Student: A phenylalanine on a loop of gamma-crystallin N, from jawed vertebrates, stands out in an otherwise largely polar site. I have a 66-residue minibinder aimed there.

The target sequence is: MSQYSGKIIFYEGKCFTGRKLEVFGDCDNFQDKGFMNRVNSIRVETGAWICYDHPDFKGQQYILERGEYPDFHRWNGHNDHMGSCKPVRMHGERYRLELFEGCNFTGQCMEFCEDCPFLQGRGWNKNCVNACKVYGDGAWVLYEEPNYRGRMYIVERGDYRSFNDWQSQSANIQSVRRVVNYF

The starting binder is: RRRRSRRDSPEDQELVAAIEQVYRAVRAREGSPGYNAAEIVENMTRAELIIYLQFLRRRLRDLLRQ

Folding the sequences together gives this model.
Amino acid sequence: MSQYSGKIIFYEGKCFTGRKLEVFGDCDNFQDKGFMNRVNSIRVETGAWICYDHPDFKGQQYILERGEYPDFHRWNGHNDHMGSCKPVRMHGERYRLELFEGCNFTGQCMEFCEDCPFLQGRGWNKNCVNACKVYGDGAWVLYEEPNYRGRMYIVERGDYRSFNDWQSQSANIQSVRRVVNYF
Amino acid sequence: RRRRSRRDSPEDQELVAAIEQVYRAVRAREGSPGYNAAEIVENMTRAELIIYLQFLRRRLRDLLRQ
């Protein structure tokens, strides 16, 4: 556990009601803390957090940045299931992302230093993103739909040789944005 | 356009309706939960709506060939 990673509060009920769970670092299983796997609102007091609908950092991913989420639609969820979370560990002002058409960094590539709400609108003429490289200390969110909608995957500094490396089941990415609102 | 709603135009409304229809078909074949397509395209220009509709039609065609 890192003492400076942040603070996130999960609530059983909507609009910050019912039982709550306060988390300050990695939590690989909410049930180990005596909390049901039903979350209907969230407060992020500090940091940015990757939340997963299953224990052990598995399943659907959601980026939670500083602020209030009075219901699960605010984090683009479809249900109240959530079982693990961890803070985004790489922070910085330098954001540089390369997307690749093919696995192992092959085929067409495109570089991003700013948010892109629609890859095809910027000239990405492929149906797929199969690899990426993240440079600098700033993290990125890859979204399956334009306008930062749909399933999302958080990537941090390093190399992702295939979409499986960001825990996706497909190569469908249509928008990307920077993780912001750190402390 | 300077209006509060960018979807006052019948042409834009028809583009969004077409996108919603094709989007729904694509998501059904992918077995994925549906999203509100209007929210997905809310800030797109007319040119971007056309590009996205063409992209969705290509994706659907590809899914039908798998």

How do they meet?

Tutor: All structures and binding changes here are computed, not measured. That phenylalanine is the target's F118, and the binder's M44, E48, I51 and Y52 gather around it. The binder's Y23 forms a hydrogen bond with the target's E145, and its R27 forms a salt bridge there. Residues numbered above 66 always belong to the target, and the rest to the binder. Each step is compared with the parent sequence, the best design so far.

Student: Do E to Q at position 39 and E to L at position 48 impair binding?

Tutor: Yes, predicted binding is severely impaired. In the parent, E39 in helix 2 hydrogen-bonds through its backbone to the target's N147, and E48 in helix 3 rests against F118. Both lose their negative charge, and the variant has no reliable placement. Either substitution could be responsible.

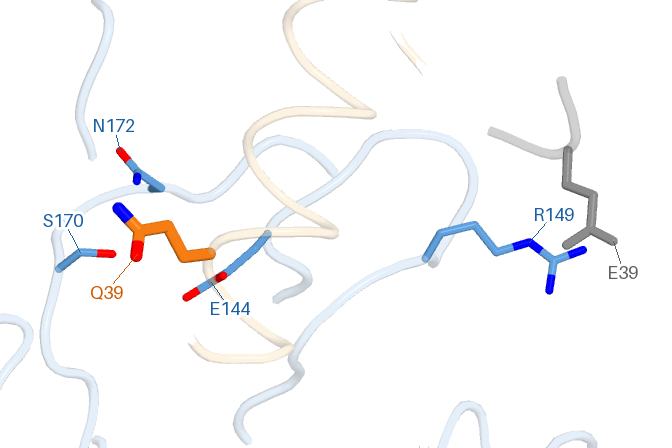
E to Q at position 39 on the parent's pose near E144, R149, S170 and N172, with the old side chain gray, the new orange and target residues blue. Each close-up shows one of several predicted models, with close polar atoms joined by dashes; only those that persist from model to model count as bonds in the text.

Student: Are E to Q at position 39 and M to K at position 44 beneficial, detrimental or neutral?

Tutor: Strongly detrimental, by prediction. M44, in a binder loop, lies against the target's F118 and P146. Lysine would bring charge to those nonpolar rings, but Q39 is present again, so the uncertain docking cannot be blamed on lysine alone.

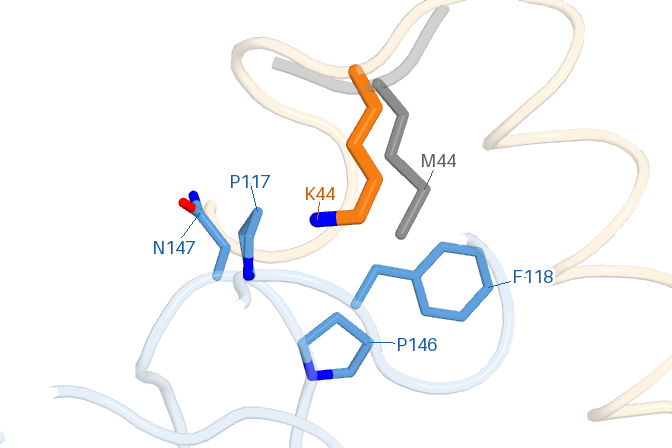
M to K at position 44 on the parent's pose, near P117, F118, P146 and N147.

Student: I need something at least as good as the parent. Does A to R at position 47 qualify?

Tutor: Yes, it roughly matches it in the predictions. A47 in helix 3 has no consistent target contact, and arginine only grazes G121, while Y35 picks up contact with N76. This position seems peripheral, and the parent keeps alanine.

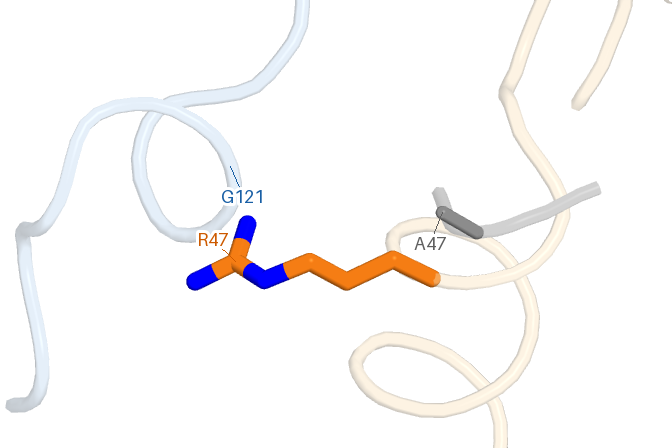
A to R at position 47, beside the target's G121.

Student: Does I to M at position 40 tend to improve or spoil binding?

Tutor: It is predicted to improve it. I40 in helix 2 meets the target's E145, P146 and R149; methionine keeps E145 and R149 but leaves P146. Its unbranched, flexible chain may fit more easily between the long charged residues, though the contacts show no obvious gain. M40 enters the parent.

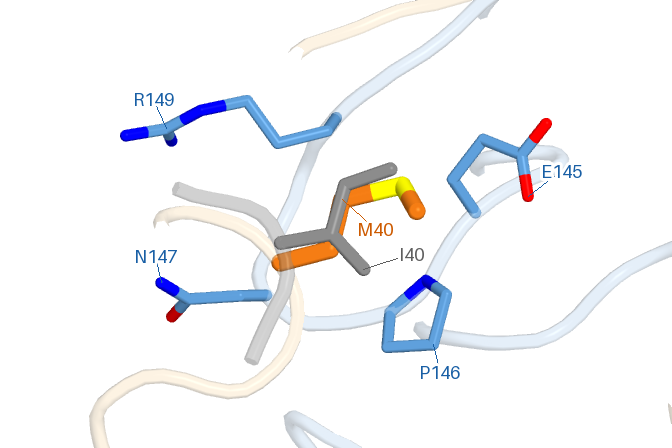
I to M at position 40, among E145, P146, N147 and R149.

Student: Do G to A at position 34 and E to M at position 42 harm binding?

Tutor: Yes, predicted binding drops sharply, and the complex becomes uncertain. The loop residue G34 had a backbone hydrogen bond to the target's H78, while E42 in helix 2 only brushed N147. Glycine may allow a turn that alanine resists, but that is untested alone.

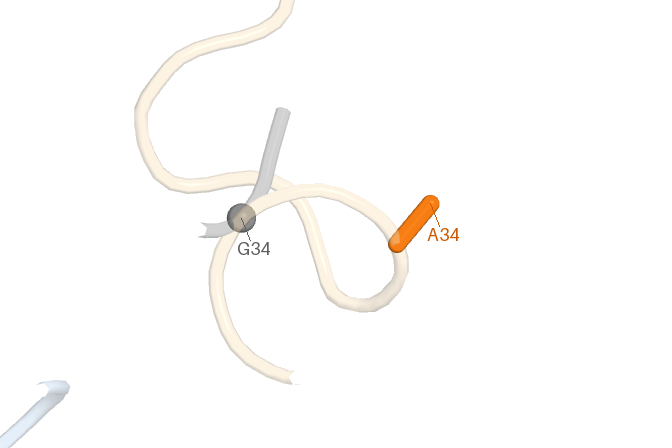
G to A at position 34 on the parent's pose, with no target residue close enough to draw.

Student: How would you label Y to L at position 35?

Tutor: Detrimental, as modelled. Y35, in the same loop, hydrogen-bonds to the target's H78 and the backbone of N76, and also touches G150. Leucine gives these up and leans on E145 and R149 instead. Tyrosine's ring and hydroxyl probably suit this polar patch better.

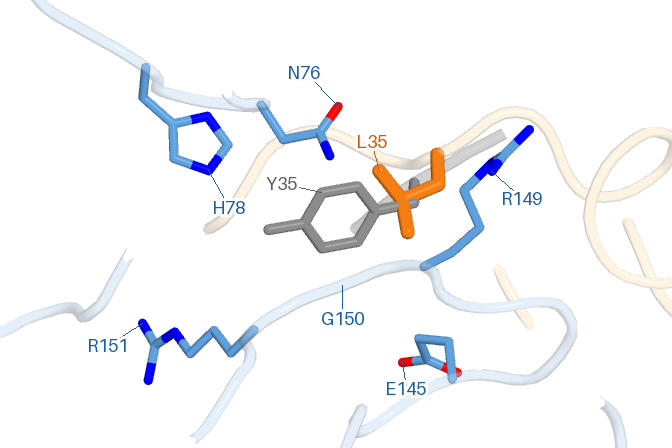
Y to L at position 35, with N76, H78, E145, R149, G150 and R151.

Student: Does M to A at position 44 with I to N at position 51 measure up to the parent?

Tutor: No, it is predicted to fall far short. M44 covered F118 and P146, and I51 in helix 3 also met F118. One shrinks and the other turns polar, leaving no dependable binding arrangement. Together they probably strip nonpolar cover from the target's phenylalanine.

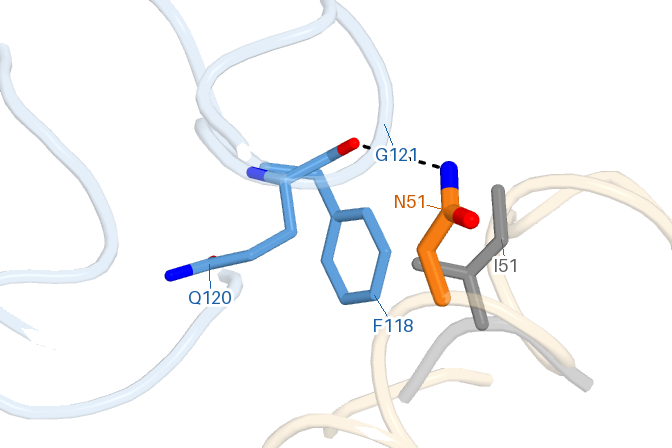
I to N at position 51, near F118, Q120 and G121.

Student: Which way do Y to K at position 52 and R to V at position 59 push binding?

Tutor: They are expected to spoil it badly. Both sit in helix 3, where Y52 lay against F118 and P146, and R59 just reached N172. The variant cannot be placed with certainty. Losing the aromatic ring is the likelier cause, although the pair does not establish that.

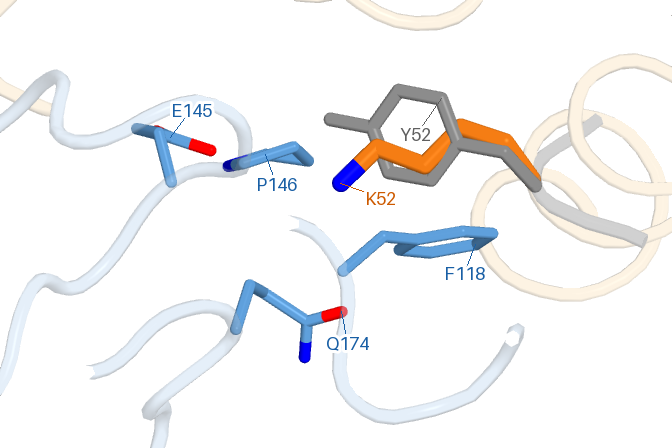
Y to K at position 52 on the parent's pose, near F118, E145, P146 and Q174.

Student: Does I to T at position 51 impair binding?

Tutor: Yes, predicted binding weakens. Threonine still touches the target's F118, as isoleucine did, but it is smaller and carries a hydroxyl. It probably buries less of the ring, a reading also consistent with the asparagine variant.

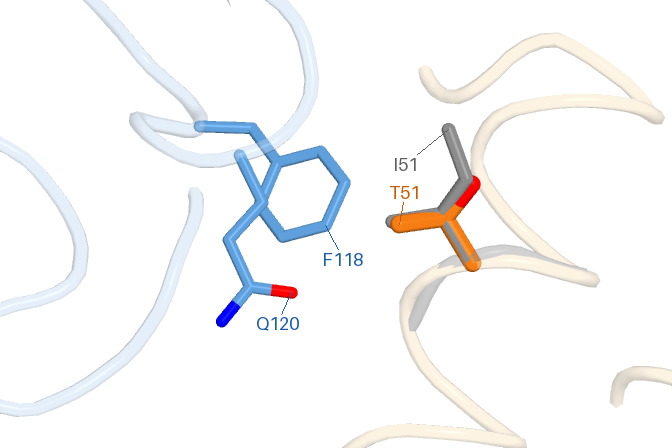
I to T at position 51, beside F118 and Q120.

Student: Beneficial, detrimental or neutral: E to L at position 39 with Y to L at position 52?

Tutor: Heavily detrimental in the prediction, with no trustworthy docking. In this parent, E39 makes a salt bridge with the target's R149 as well as its backbone bond to N147. Leucine cannot pair with that charge, nor can it reproduce Y52's flat face against F118 and P146. Either loss could matter.

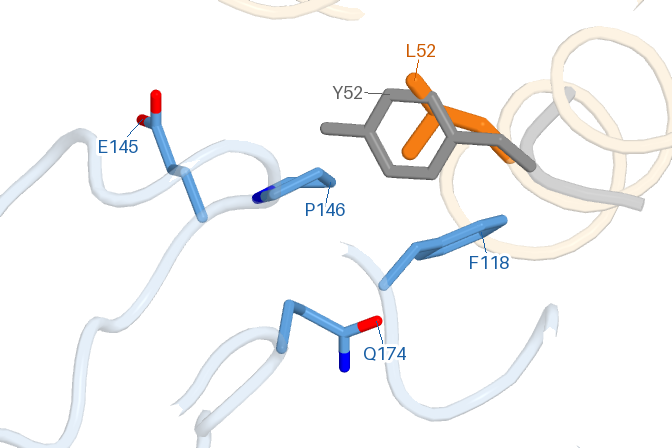
Y to L at position 52, near F118, E145, P146 and Q174.

Student: Is M to N at position 40 with R to M at position 59 at least as good as the parent?

Tutor: Yes, it is predicted to surpass it. Where M40 simply leaned on E145 and R149, asparagine hydrogen-bonds to E145 and contacts P146 and R149. M59 skims N172 and Q174, little more than arginine did. Elsewhere, P33 loses H78 and Y35 loses G150. The new hydrogen bond is a plausible reason for the gain, but the substitutions arrive together, and both are kept.

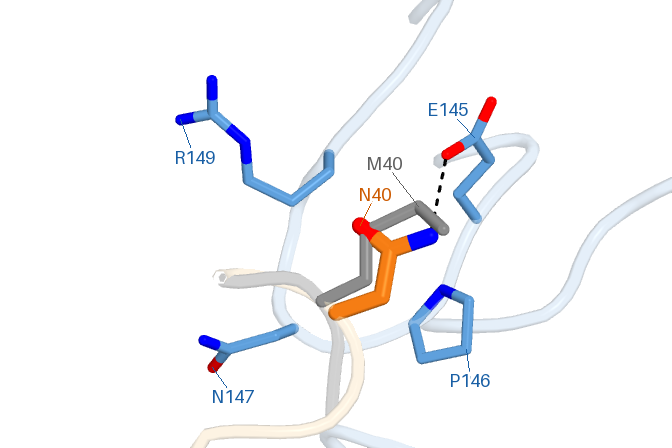
M to N at position 40, among E145, P146, N147 and R149.

Student: Do Y to S at position 35 and D to Y at position 62 help or spoil binding?

Tutor: The prediction is that they spoil it severely, leaving the binder's placement unclear. Y35 both touched and hydrogen-bonded to H78; D62 in helix 3 was only fleetingly near N127. Serine keeps a hydroxyl without tyrosine's reach, which may matter, though the bulky Y62 could contribute.

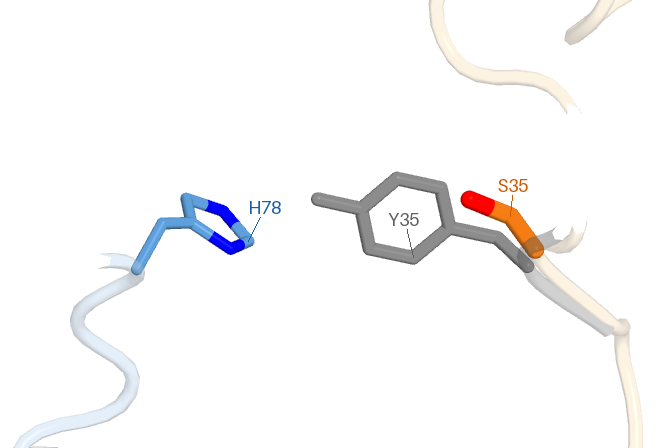
Y to S at position 35 on the parent's pose, beside H78.

Student: Is binding impaired by Y to D at position 35 and E to P at position 48?

Tutor: Yes, greatly, according to the model, which finds no convincing complex. Aspartate removes the ring that met H78. Proline replaces a residue touching F118 and could also distort helix 3. Their effects cannot be separated.

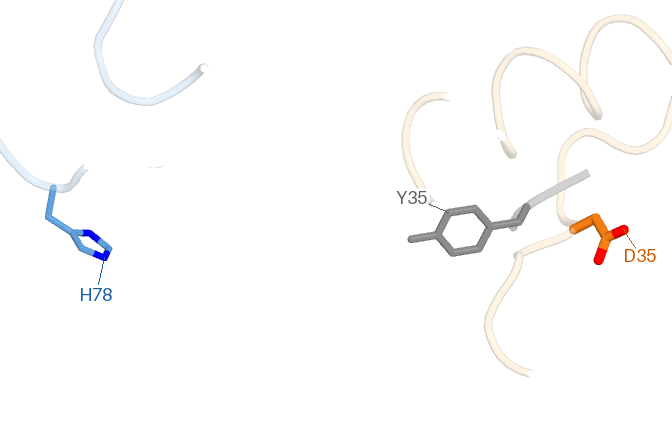
Y to D at position 35, beside H78.

Student: What label fits E to M at position 39 with Y to F at position 52?

Tutor: Strongly detrimental, as predicted, and the docking is unresolved. Methionine cannot keep E39's salt bridge to R149. Phenylalanine retains a ring for F118 and P146, losing only the hydroxyl. That makes the missing charge a reasonable suspect, without clearing F52.

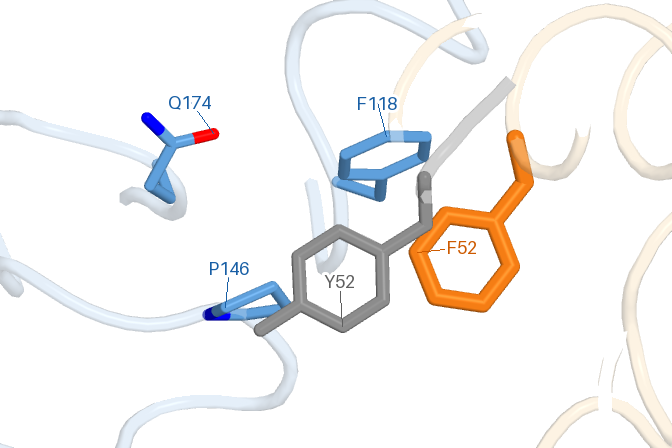
Y to F at position 52, near F118, P146 and Q174.

Student: Does E to D at position 48 with F to V at position 55 clear the parent's bar?

Tutor: Yes, and it is predicted to exceed it. Aspartate keeps the negative charge and the contact with F118. F55 in helix 3 spread over Q120, N127 and Q174, whereas valine meets only Q120. Smaller side chains may let the helix settle better, but the contacts do not explain the gain or show which substitution supplies it. Both join the parent.

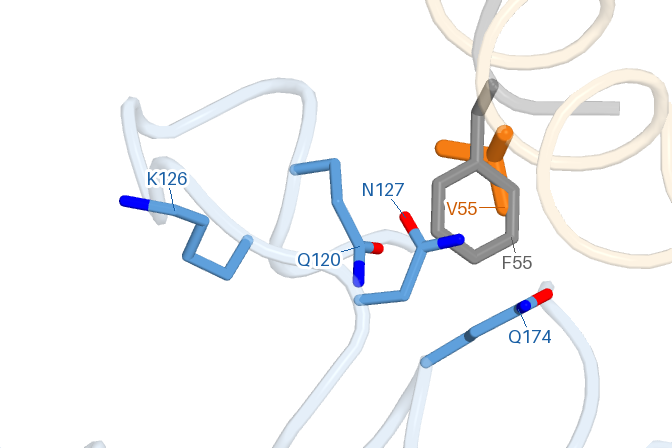
F to V at position 55, with Q120, K126, N127 and Q174.

Student: Do N to M at position 40 and D to E at position 48 improve binding or spoil it?

Tutor: They spoil predicted binding considerably. M40 touches E145 and R149 but loses asparagine's hydrogen bond and its contact with P146, while E39 lies less snugly against R149. E48 reaches G121 as well as F118, P33 regains H78, and Y35 adds R149 and G150. Those additions evidently do not compensate.

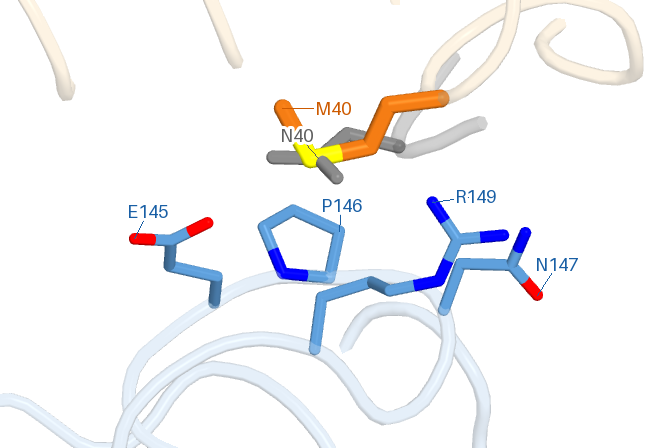
N to M at position 40, made alongside D to E at position 48, with E145, P146, N147 and R149.

Student: Does N to M at position 40 alone impair binding?

Tutor: Yes, the predicted loss is large. The hydrogen bond to E145 and the P146 contact disappear, and E39 again eases away from R149, although P33 regains H78. This isolates position 40: methionine beat isoleucine earlier, but in this parent asparagine is far better, probably because its amide can bond to the target's carboxylate.

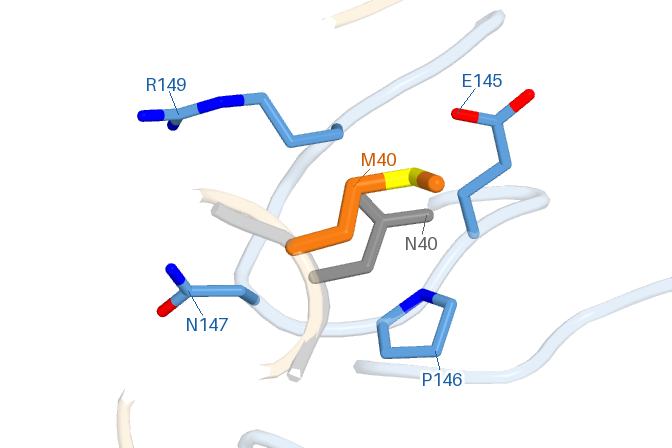
N to M at position 40 alone, among E145, P146, N147 and R149.

Student: Which design comes out best?

Tutor: The one carrying N40, D48, V55 and M59. It is predicted to bind far better than the start, with a confidently modelled interface that also includes a hydrogen bond from its R58 to the target's N127.

Its sequence is: RRRRSRRDSPEDQELVAAIEQVYRAVRAREGSPGYNAAENVENMTRADLIIYLQVLRRMLRDLLRQ

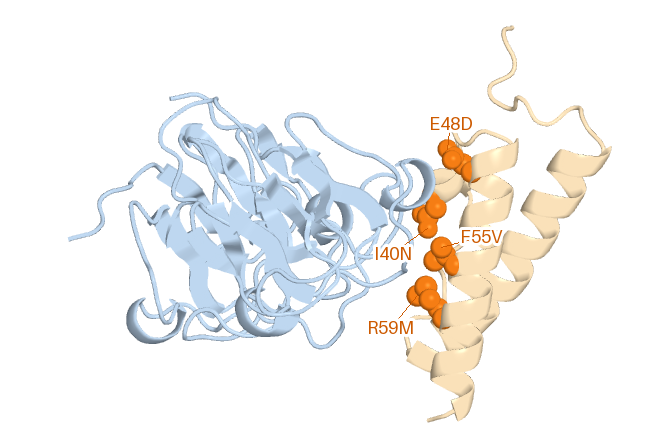
The final complex, with the target pale blue, the binder pale orange and side chains that differ from the start as orange spheres.

Student: So what does this target want from a binder?

Tutor: The predictions favor nonpolar and aromatic cover for its F118 and P146, supplied by the binder's M44, I51 and Y52. Around its E145 and R149, they favor polar partners: asparagine at position 40, glutamate at 39, and the unvaried Y23 and R27. Its H78 is best served by tyrosine at 35. The smaller D48 and V55 are favored as a pair, and position 47 tolerates arginine.

They argue against leucine at 35, threonine at 51 and methionine in place of N40. Replacing G34, E39, M44 or Y52 also looks risky, though that evidence comes only from paired substitutions.